The target is a VOC family protein from Arthrobacter.

Target sequence: MPAAPDRFPAGSPCWADLTSSDPARAREFYAGLLGWDTVDLGRASGHYLHFRHNGDVVAGMMQNSPETTFPDFWTVYLASDDAGATAGSAAAAGGQVLLDPARALDQGTVAVLGDPTGAAIGVWQPDTLRGFARIDETRAPVWYELMTNNYPAALEFYRNVFGWETAVLSDTSEFRYSTLQSNGRPVAGVMDAAEGLPEDIPSHWEIYFGHADIDAAAEQAEQLGGSVLSVPEDSDYGRMVQLADPTGAAFWLMAAPEA

Starting nanobody, numbered sequentially along the chain rather than by an antibody scheme: QVQLQESGGGLVQAGGSLRLSCAASGTIYRNDLMGWYRQAPGKERELVAGIWISGSTKYADSVKGRFTISRDNAKNTVYLQMNSLKPEDTAVYYCAVRRRPHFGIPKPKIYWGQGTQVTVSS

Computed backbone of the complex, before any changes:
Amino acid sequence: MPAAPDRFPAGSPCWADLTSSDPARAREFYAGLLGWDTVDLGRASGHYLHFRHNGDVVAGMMQNSPETTFPDFWTVYLASDDAGATAGSAAAAGGQVLLDPARALDQGTVAVLGDPTGAAIGVWQPDTLRGFARIDETRAPVWYELMTNNYPAALEFYRNVFGWETAVLSDTSEFRYSTLQSNGRPVAGVMDAAEGLPEDIPSHWEIYFGHADIDAAAEQAEQLGGSVLSVPEDSDYGRMVQLADPTGAAFWLMAAPEA
Amino acid sequence: QVQLQESGGGLVQAGGSLRLSCAASGTIYRNDLMGWYRQAPGKERELVAGIWISGSTKYADSVKGRFTISRDNAKNTVYLQMNSLKPEDTAVYYCAVRRRPHFGIPKPKIYWGQGTQVTVSS
Repeated sequence: MPAAPDRFPAGSPCWADLTSSDPARAREFYAGLLGWDTVDLGRASGHYLHFRHNGDVVAGMMQNSPETTFPDFWTVYLASDDAGATAGSAAAAGGQVLLDPARALDQGTVAVLGDPTGAAIGVWQPDTLRGFARIDETRAPVWYELMTNNYPAALEFYRNVFGWETAVLSDTSEFRYSTLQSNGRPVAGVMDAAEGLPEDIPSHWEIYFGHADIDAAAEQAEQLGGSVLSVPEDSDYGRMVQLADPTGAAFWLMAAPEA
Repeated sequence: QVQLQESGGGLVQAGGSLRLSCAASGTIYRNDLMGWYRQAPGKERELVAGIWISGSTKYADSVKGRFTISRDNAKNTVYLQMNSLKPEDTAVYYCAVRRRPHFGIPKPKIYWGQGTQVTVSS
């Protein structure tokens, strides 16, 4: 899989950040599990943090509101050349603008949208921060997946608003799945989750990070105060497990098959 | 690696009640659906009722209002209370744990119990 591009194609996943009720605890957890260190961007950013792997930025983190009733979560961001135009297109396509386009210091312009199936998705118009500096390797982002309760409506939205070109990976009665194609390679997924999610869990995006040893990572996550949300198991793309950090933000780990 | 032990089936008159229970050995995860499927002669298995660790439930339309699923998380045990039974409810009832499908695993693993017969006489 290629290293991070100089510029992410429009519509492609390009950034992710954690909204955490306990950033200090999260820093310890991700440092132990993924070897990430942090840089605090300072008071003007509200103490937004960059997670880094070997000095390269791989994700962000911010404080969850103390008044929130929402659990802690990871947000995926899709690249845009014009966040304002993307937000306008989303509103016209039956989505919602949850956070109007706004400058994030000198790093870029951020927006947050609700797609018509209720999933929140970030929009990132880069300036000095192009997005991930490291992808598709151990201890870095490797996959991004929408769990949707309305698969056709979701596909239509991302095609119309973000210009997605999609390929059907599976179209059986038990499993519908399409991928976003970028330069002939899959870079994100959409899964029909209408049967697989409880009715009280809305459509949402999930993020995958690379790890060399899934079983050891699952044990270590529990020792660090997190939890294991799914059975560690083999897939066509490597071994996987879903975990939660100590305040409940869910994410996946995925490994390539060991030689 | 999940083993399921069911109990509680039998013969009952229409309008009667039965209570099924199922204990799981092994780990049940937050994303897993635990509950019952049923299979009448000549028909495919269908989901009857399921419950997640969160307490969220799912019911087949044909049993809503008559069946109630509940869960004891400390014991990894689920219970199906079946009230107002009809002859159409006659089937083998299978306890099951269904893993969630995800990227790279398109068919979810389902762990099945051995089944218990429920017969509702008219």

All structures and binding outcomes here are computed predictions, not experimental observations.

## Variant 1: Y29R

Y29R, in the binder's CDR1, is predicted to weaken binding greatly. The original tyrosine lies against the target loop from V228 to V231, whereas with arginine the nanobody cannot be placed reliably. A flexible, charged side chain is probably a poor substitute for a flat ring on this partly hydrophobic stretch. The starting design remains the incumbent.

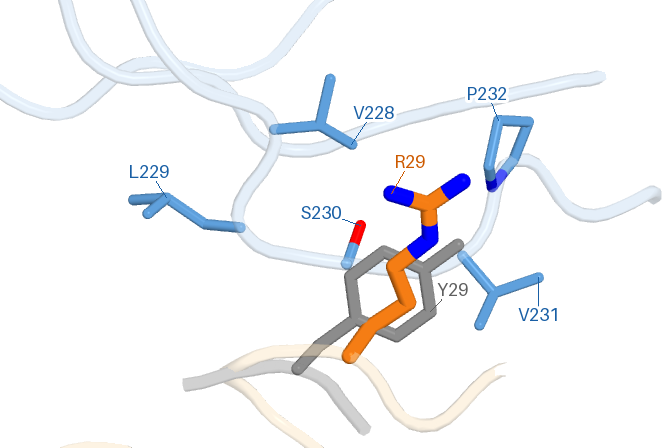
Y29R beside target residues V228 to P232, with the old side chain in gray, the new one in orange and the target's residues in blue. Each close-up shows one of several predicted models, with close polar atoms joined by dashes; the discussion ignores those that don't recur across predictions.

## Variant 2: N31S/F103Y

Changing N31S in CDR1 together with F103Y in CDR3 improves predicted binding. Serine gives up the asparagine's hydrogen bond to target Q242 and only grazes target G196 and L197. Tyrosine keeps the phenylalanine's place among target W143, Y177, Y237 and M254, a largely aromatic pocket suited to a ring, although the M240 contact and a backbone hydrogen bond to E145 drop out. These contacts do not explain the gain, and neither change can be credited alone. Both enter the new incumbent.

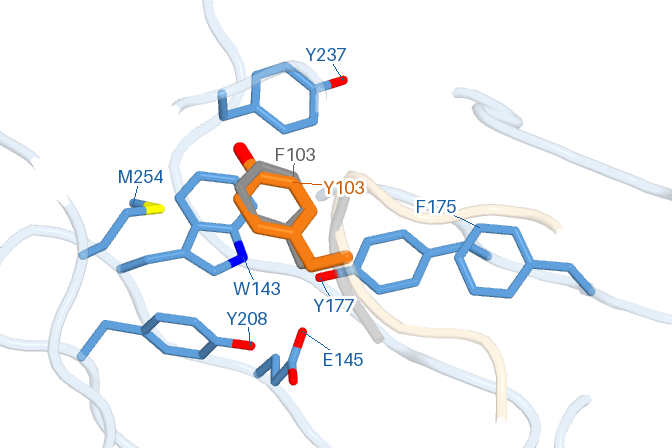
F103Y among target residues W143, E145, Y177, Y237 and M254.

## Variant 3: G104D

G104D ranks far worse and is discarded. The CDR3 glycine forms a main-chain hydrogen bond with target D236, but the aspartate variant has no dependable docked structure. Adding a side chain may crowd this close approach or restrict the loop's backbone, and a carboxylate near D236 could add repulsion.

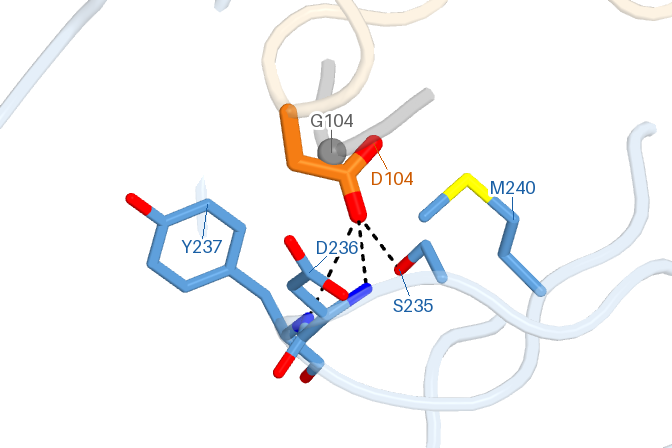
G104D near target residues S235, D236 and Y237.

## Variant 4: Y29T/R98N

The pair Y29T/R98N is predicted to destabilize the complex. Where the tyrosine covers target L229, S230 and V231, the shorter threonine reaches only S230. In CDR3, the arginine's faint contact with target G196 gives way to an asparagine with no consistent partner. A new salt bridge from binder K109 to target E233 does not compensate. Lost coverage of the loop is a plausible cause, though R98N may contribute, and the incumbent stands.

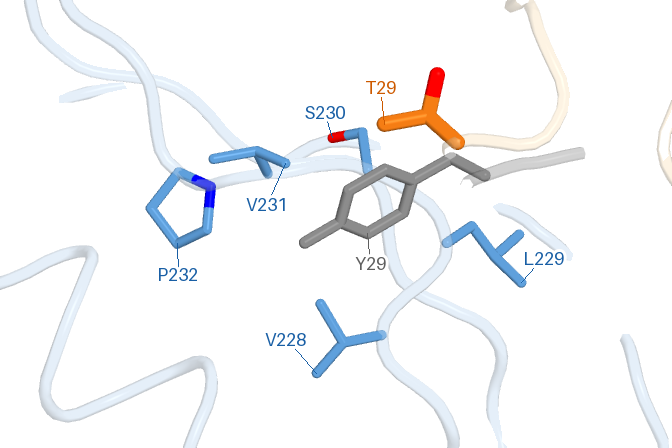
Y29T alongside target residues V228 to P232.

## Variant 5: Y29W/S54A

Predicted binding is sharply reduced by Y29W/S54A, and neither change is kept. The incumbent's tyrosine rests on target L229 to V231, while its CDR2 serine merely brushes target D200. The variant's placement is too uncertain to assign contacts. Because the serine contributes so little contact, suspicion falls on the bulkier tryptophan, but the two are not tested separately.

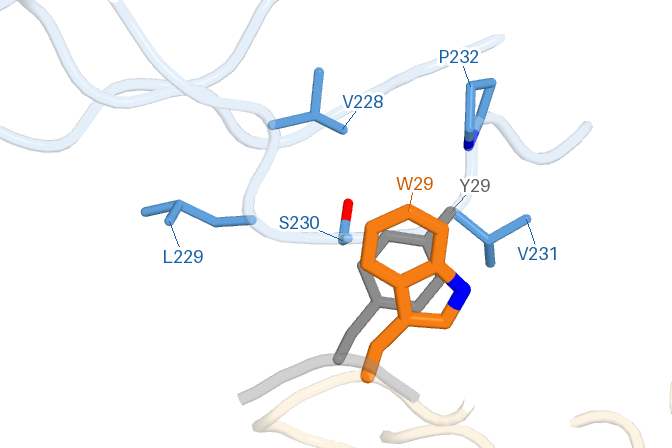
Y29W with target residues V228 to P232.

## Variant 6: Y29H

Y29H is markedly inferior by the score. Histidine offers a smaller, more polar ring in place of the tyrosine on target L229 to V231, and again no reliable complex emerges. Taken with the arginine, threonine and tryptophan variants, this suggests that the loop favors tyrosine's particular size and shape, and that aromaticity alone is insufficient. The incumbent keeps Y29.

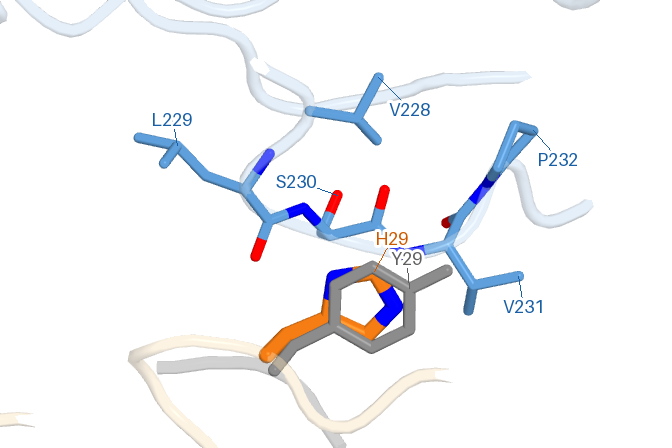
Y29H next to target residues V228 to P232.

## Variant 7: P106K

P106K, in CDR3, is predicted to strengthen binding. Lysine retains the proline's contact with target F175, as its long aliphatic stem allows. The main gains appear in the binder's CDR1, where Y29 extends to target P232 and S31 hydrogen-bonds to the backbone of target L229, while binder R100 and P108 lose contacts with target G196 and E174, respectively. Removing proline's constraint may let the nanobody settle better, and a positive charge suits the acidic surroundings. This variant becomes the incumbent.

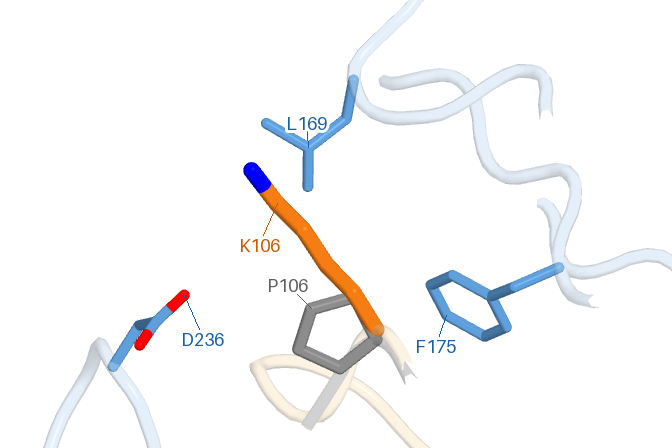
P106K with target residues L169, F175 and D236.

## Variant 8: H102R/K107E

The CDR3 combination H102R/K107E ranks worse. Histidine hydrogen-bonds to target E233 and lies against target M240 and W252. Arginine keeps W252, forms a salt bridge with E233 and adds hydrogen bonds to target S230 and V231, but loses M240, as does binder Y103. Neither residue at binder position 107 touches the target consistently. The extra polar bonds may not repay the lost hydrophobic contact, or the glutamate may be unwelcome near an acidic surface. Both changes are dropped.

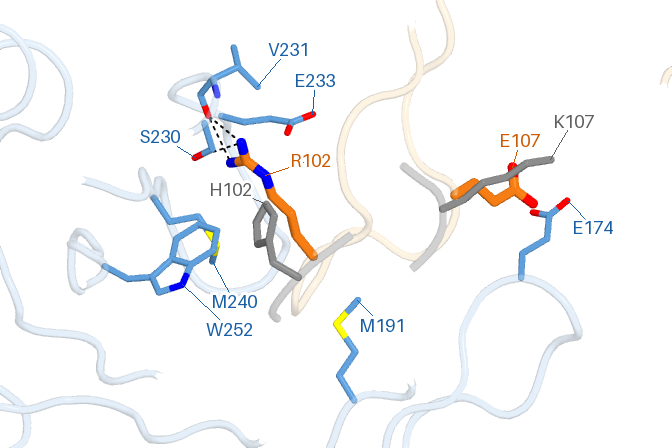
H102R/K107E with target residues including S230, V231, E233, M240 and W252.

## Variant 9: P101G/K106P

P101G/K106P is predicted to destabilize the complex severely, so the incumbent is retained. Binder P101 sits against target F175, M191 and G196, and binder K106 also meets F175. With both replaced, the binding mode becomes uncertain. Glycine removes a hydrophobic ring and probably loosens CDR3. Earlier designs dock with proline at 106, which hints that P101G matters, but the reversion could share in the loss.

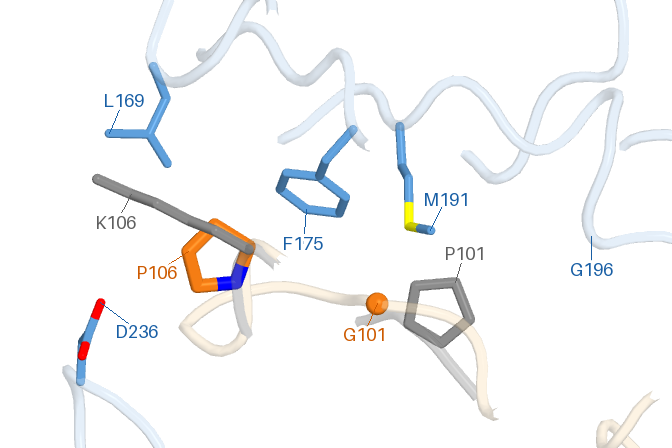
P101G/K106P near target residues F175, M191, G196 and D236.

## Variant 10: W52L

W52L, in CDR2, is superior by the score. Tryptophan contacts target L197 and P198, whereas leucine touches only P198. Around it, however, new hydrogen bonds form from binder Y37 to target E195, between the backbones of binder T57 and target E199, and from binder K58 to the backbone of target A194. K58 gives up its salt bridge to E195. The smaller hydrophobic side chain may allow this face of the nanobody to fit the target loop more closely. The change is carried into the incumbent.

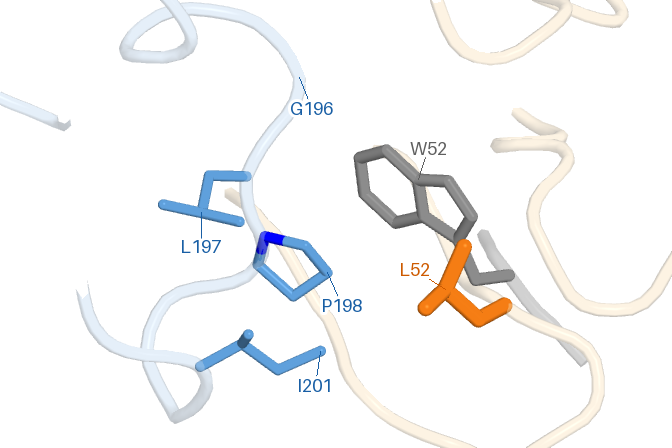
W52L beside target residues G196, L197, P198 and I201.

## Variant 11: L33Q

With L33Q in CDR1, predicted binding is reduced. Leucine only skims target G196, and glutamine adds an equally light touch on target E195. Elsewhere, binder R98 loses its salt bridge to E195 and binder K58 shifts from target P198 to E199, although binder S31 gains a hydrogen bond to target Q242. The leucine may therefore act indirectly, by supporting neighboring side chains, and it stays.

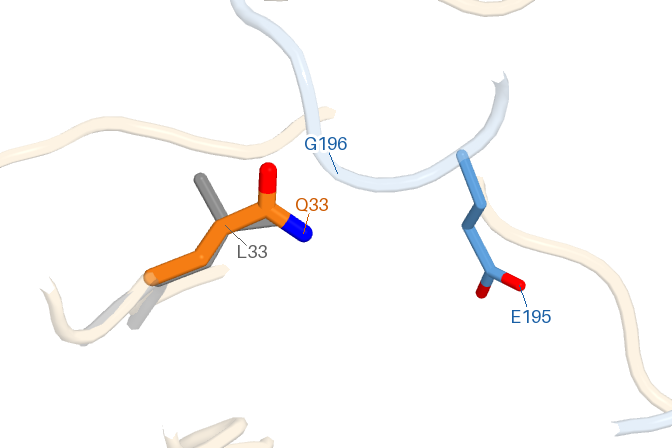
L33Q near target residues E195 and G196.

## Variant 12: S31N/Y103R

S31N/Y103R is predicted to weaken binding and is not adopted. Asparagine recovers its hydrogen bond to target Q242 but forfeits the serine's bonds to the backbone of target L229. In the current incumbent, Y103 contacts target W143, Y177, Y208, Y237, M240 and M254, and makes backbone hydrogen bonds with E145 and Y208. Arginine keeps only W143, Y177 and Y237. It probably fills the pocket less well than a ring does, though the loss at position 31 may matter too.

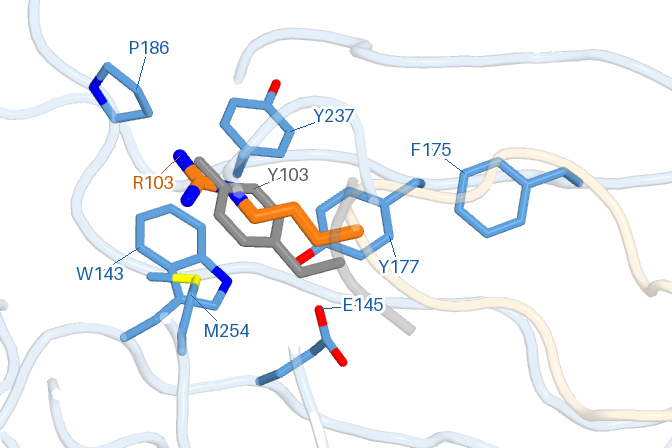
Y103R among target residues W143, E145, Y177, Y237 and M254.

## Variant 13: R99Y/Y103I

Paired in CDR3, R99Y/Y103I ranks far worse. Tyrosine at 99 preserves the arginine's contact with target V231 but removes a positive charge. Isoleucine at 103 keeps target W143, Y177, Y237 and the E145 backbone bond, yet no longer reaches Y208, M240 or M254. Binder R30 and H102 also lose hydrogen bonds to target L229 and E233, respectively. A short, branched side chain seems to underfill the pocket, but its effect cannot be separated from R99Y. The incumbent is unchanged.

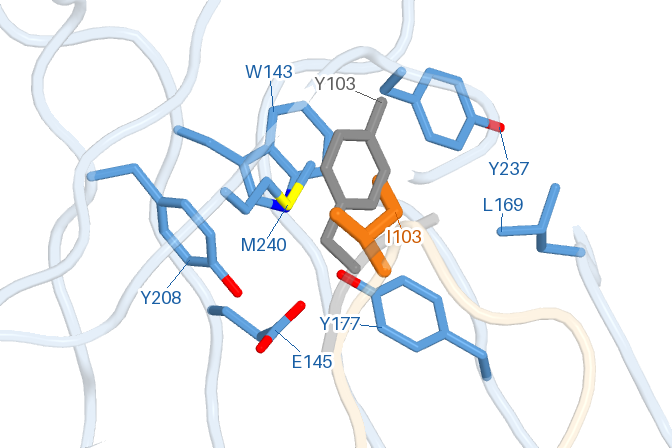
Y103I with target residues W143, E145, Y177, Y208, Y237 and M240.

## Variant 14: T57H/G104H

Predicted binding falls steeply with T57H/G104H, and both are set aside. In CDR2, histidine maintains the threonine's main-chain hydrogen bond to target E199. At 104, it contacts target L169 and Y237 but loses the glycine's bond to target D236, and binder H102 lets go of target E233. Although T57H may contribute, the result agrees with G104D in suggesting that a side chain at 104 disturbs the fit of CDR3.

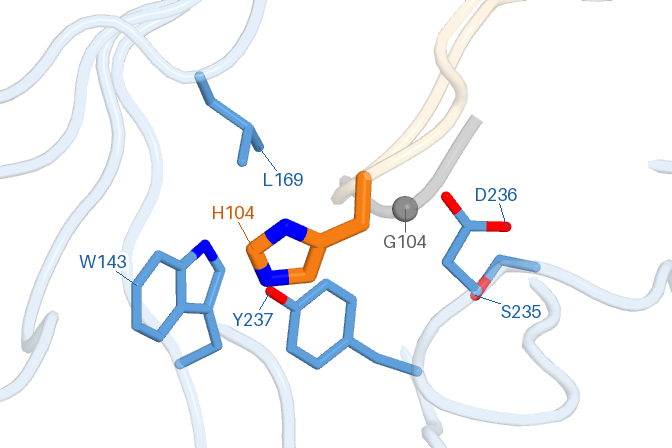
G104H near target residues L169, S235, D236 and Y237.

## Variant 15: K106P

The single reversion K106P is predicted to weaken binding greatly. In the incumbent that carries L52, the lysine forms a salt bridge with target D236. Proline instead rests against target F175, while binder R100 loses a hydrogen bond to target Q242 and binder P108 loses its F175 contact. Both the charge and the backbone freedom of lysine probably help here, and it is retained.

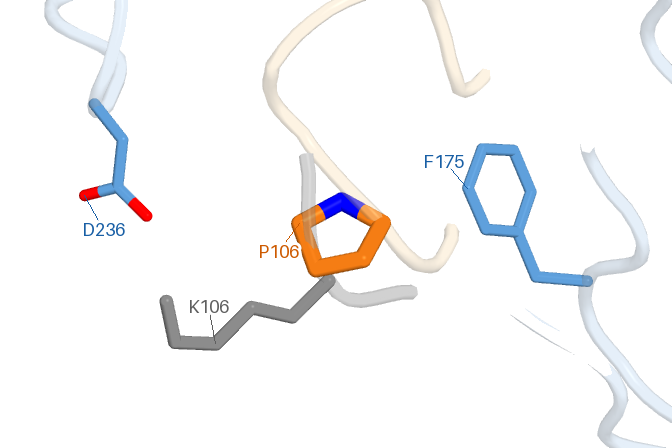
K106P with target residues F175 and D236.

## The final design and the target's preferences

The best design overall is variant 10, which carries N31S/W52L/F103Y/P106K. It ranks far better than the starting nanobody, and its interface is predicted with confidence.

Final sequence: QVQLQESGGGLVQAGGSLRLSCAASGTIYRSDLMGWYRQAPGKERELVAGILISGSTKYADSVKGRFTISRDNAKNTVYLQMNSLKPEDTAVYYCAVRRRPHYGIKKPKIYWGQGTQVTVSS

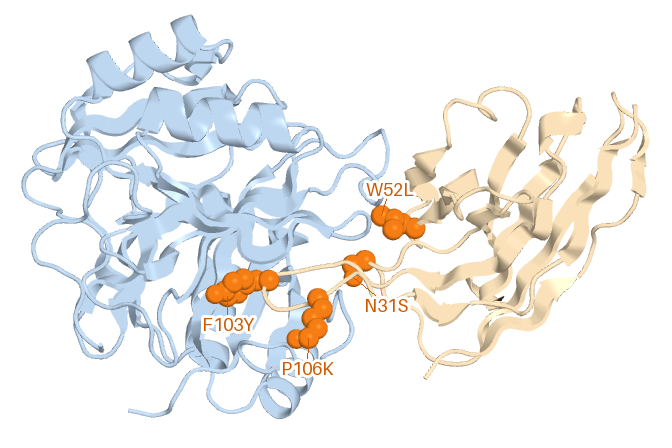
The whole final complex, with the target in pale blue, the binder in pale orange and the side chains that differ from the start as orange spheres.

The predictions favor an aromatic ring at binder position 103, tyrosine in the best design, filling the pocket of target W143, Y177, Y208, Y237, M240 and M254. Around it, they favor keeping binder P101 against target F175 and M191, binder H102 against target M240 and W252, and glycine at 104 for the backbone bond to target D236. Basic side chains complement the target's acids, with binder R98, R100 and K106 pairing with E195, E206 and D236, respectively.

Two target loops support this core. The stretch from V228 to P232 is best served by tyrosine at binder position 29, with R30 and a small serine at 31 bonding to the target's L229 backbone. The stretch from A194 to D200 favors leucine over tryptophan at binder position 52, with leucine also kept at 33.

The predictions argue against replacing binder Y29, adding a side chain at 104, returning proline to 106 or placing glutamine at 33. Arginine or isoleucine at 103, arginine at 102 and glycine at 101 also appear unfavorable, although each is seen only alongside a second change.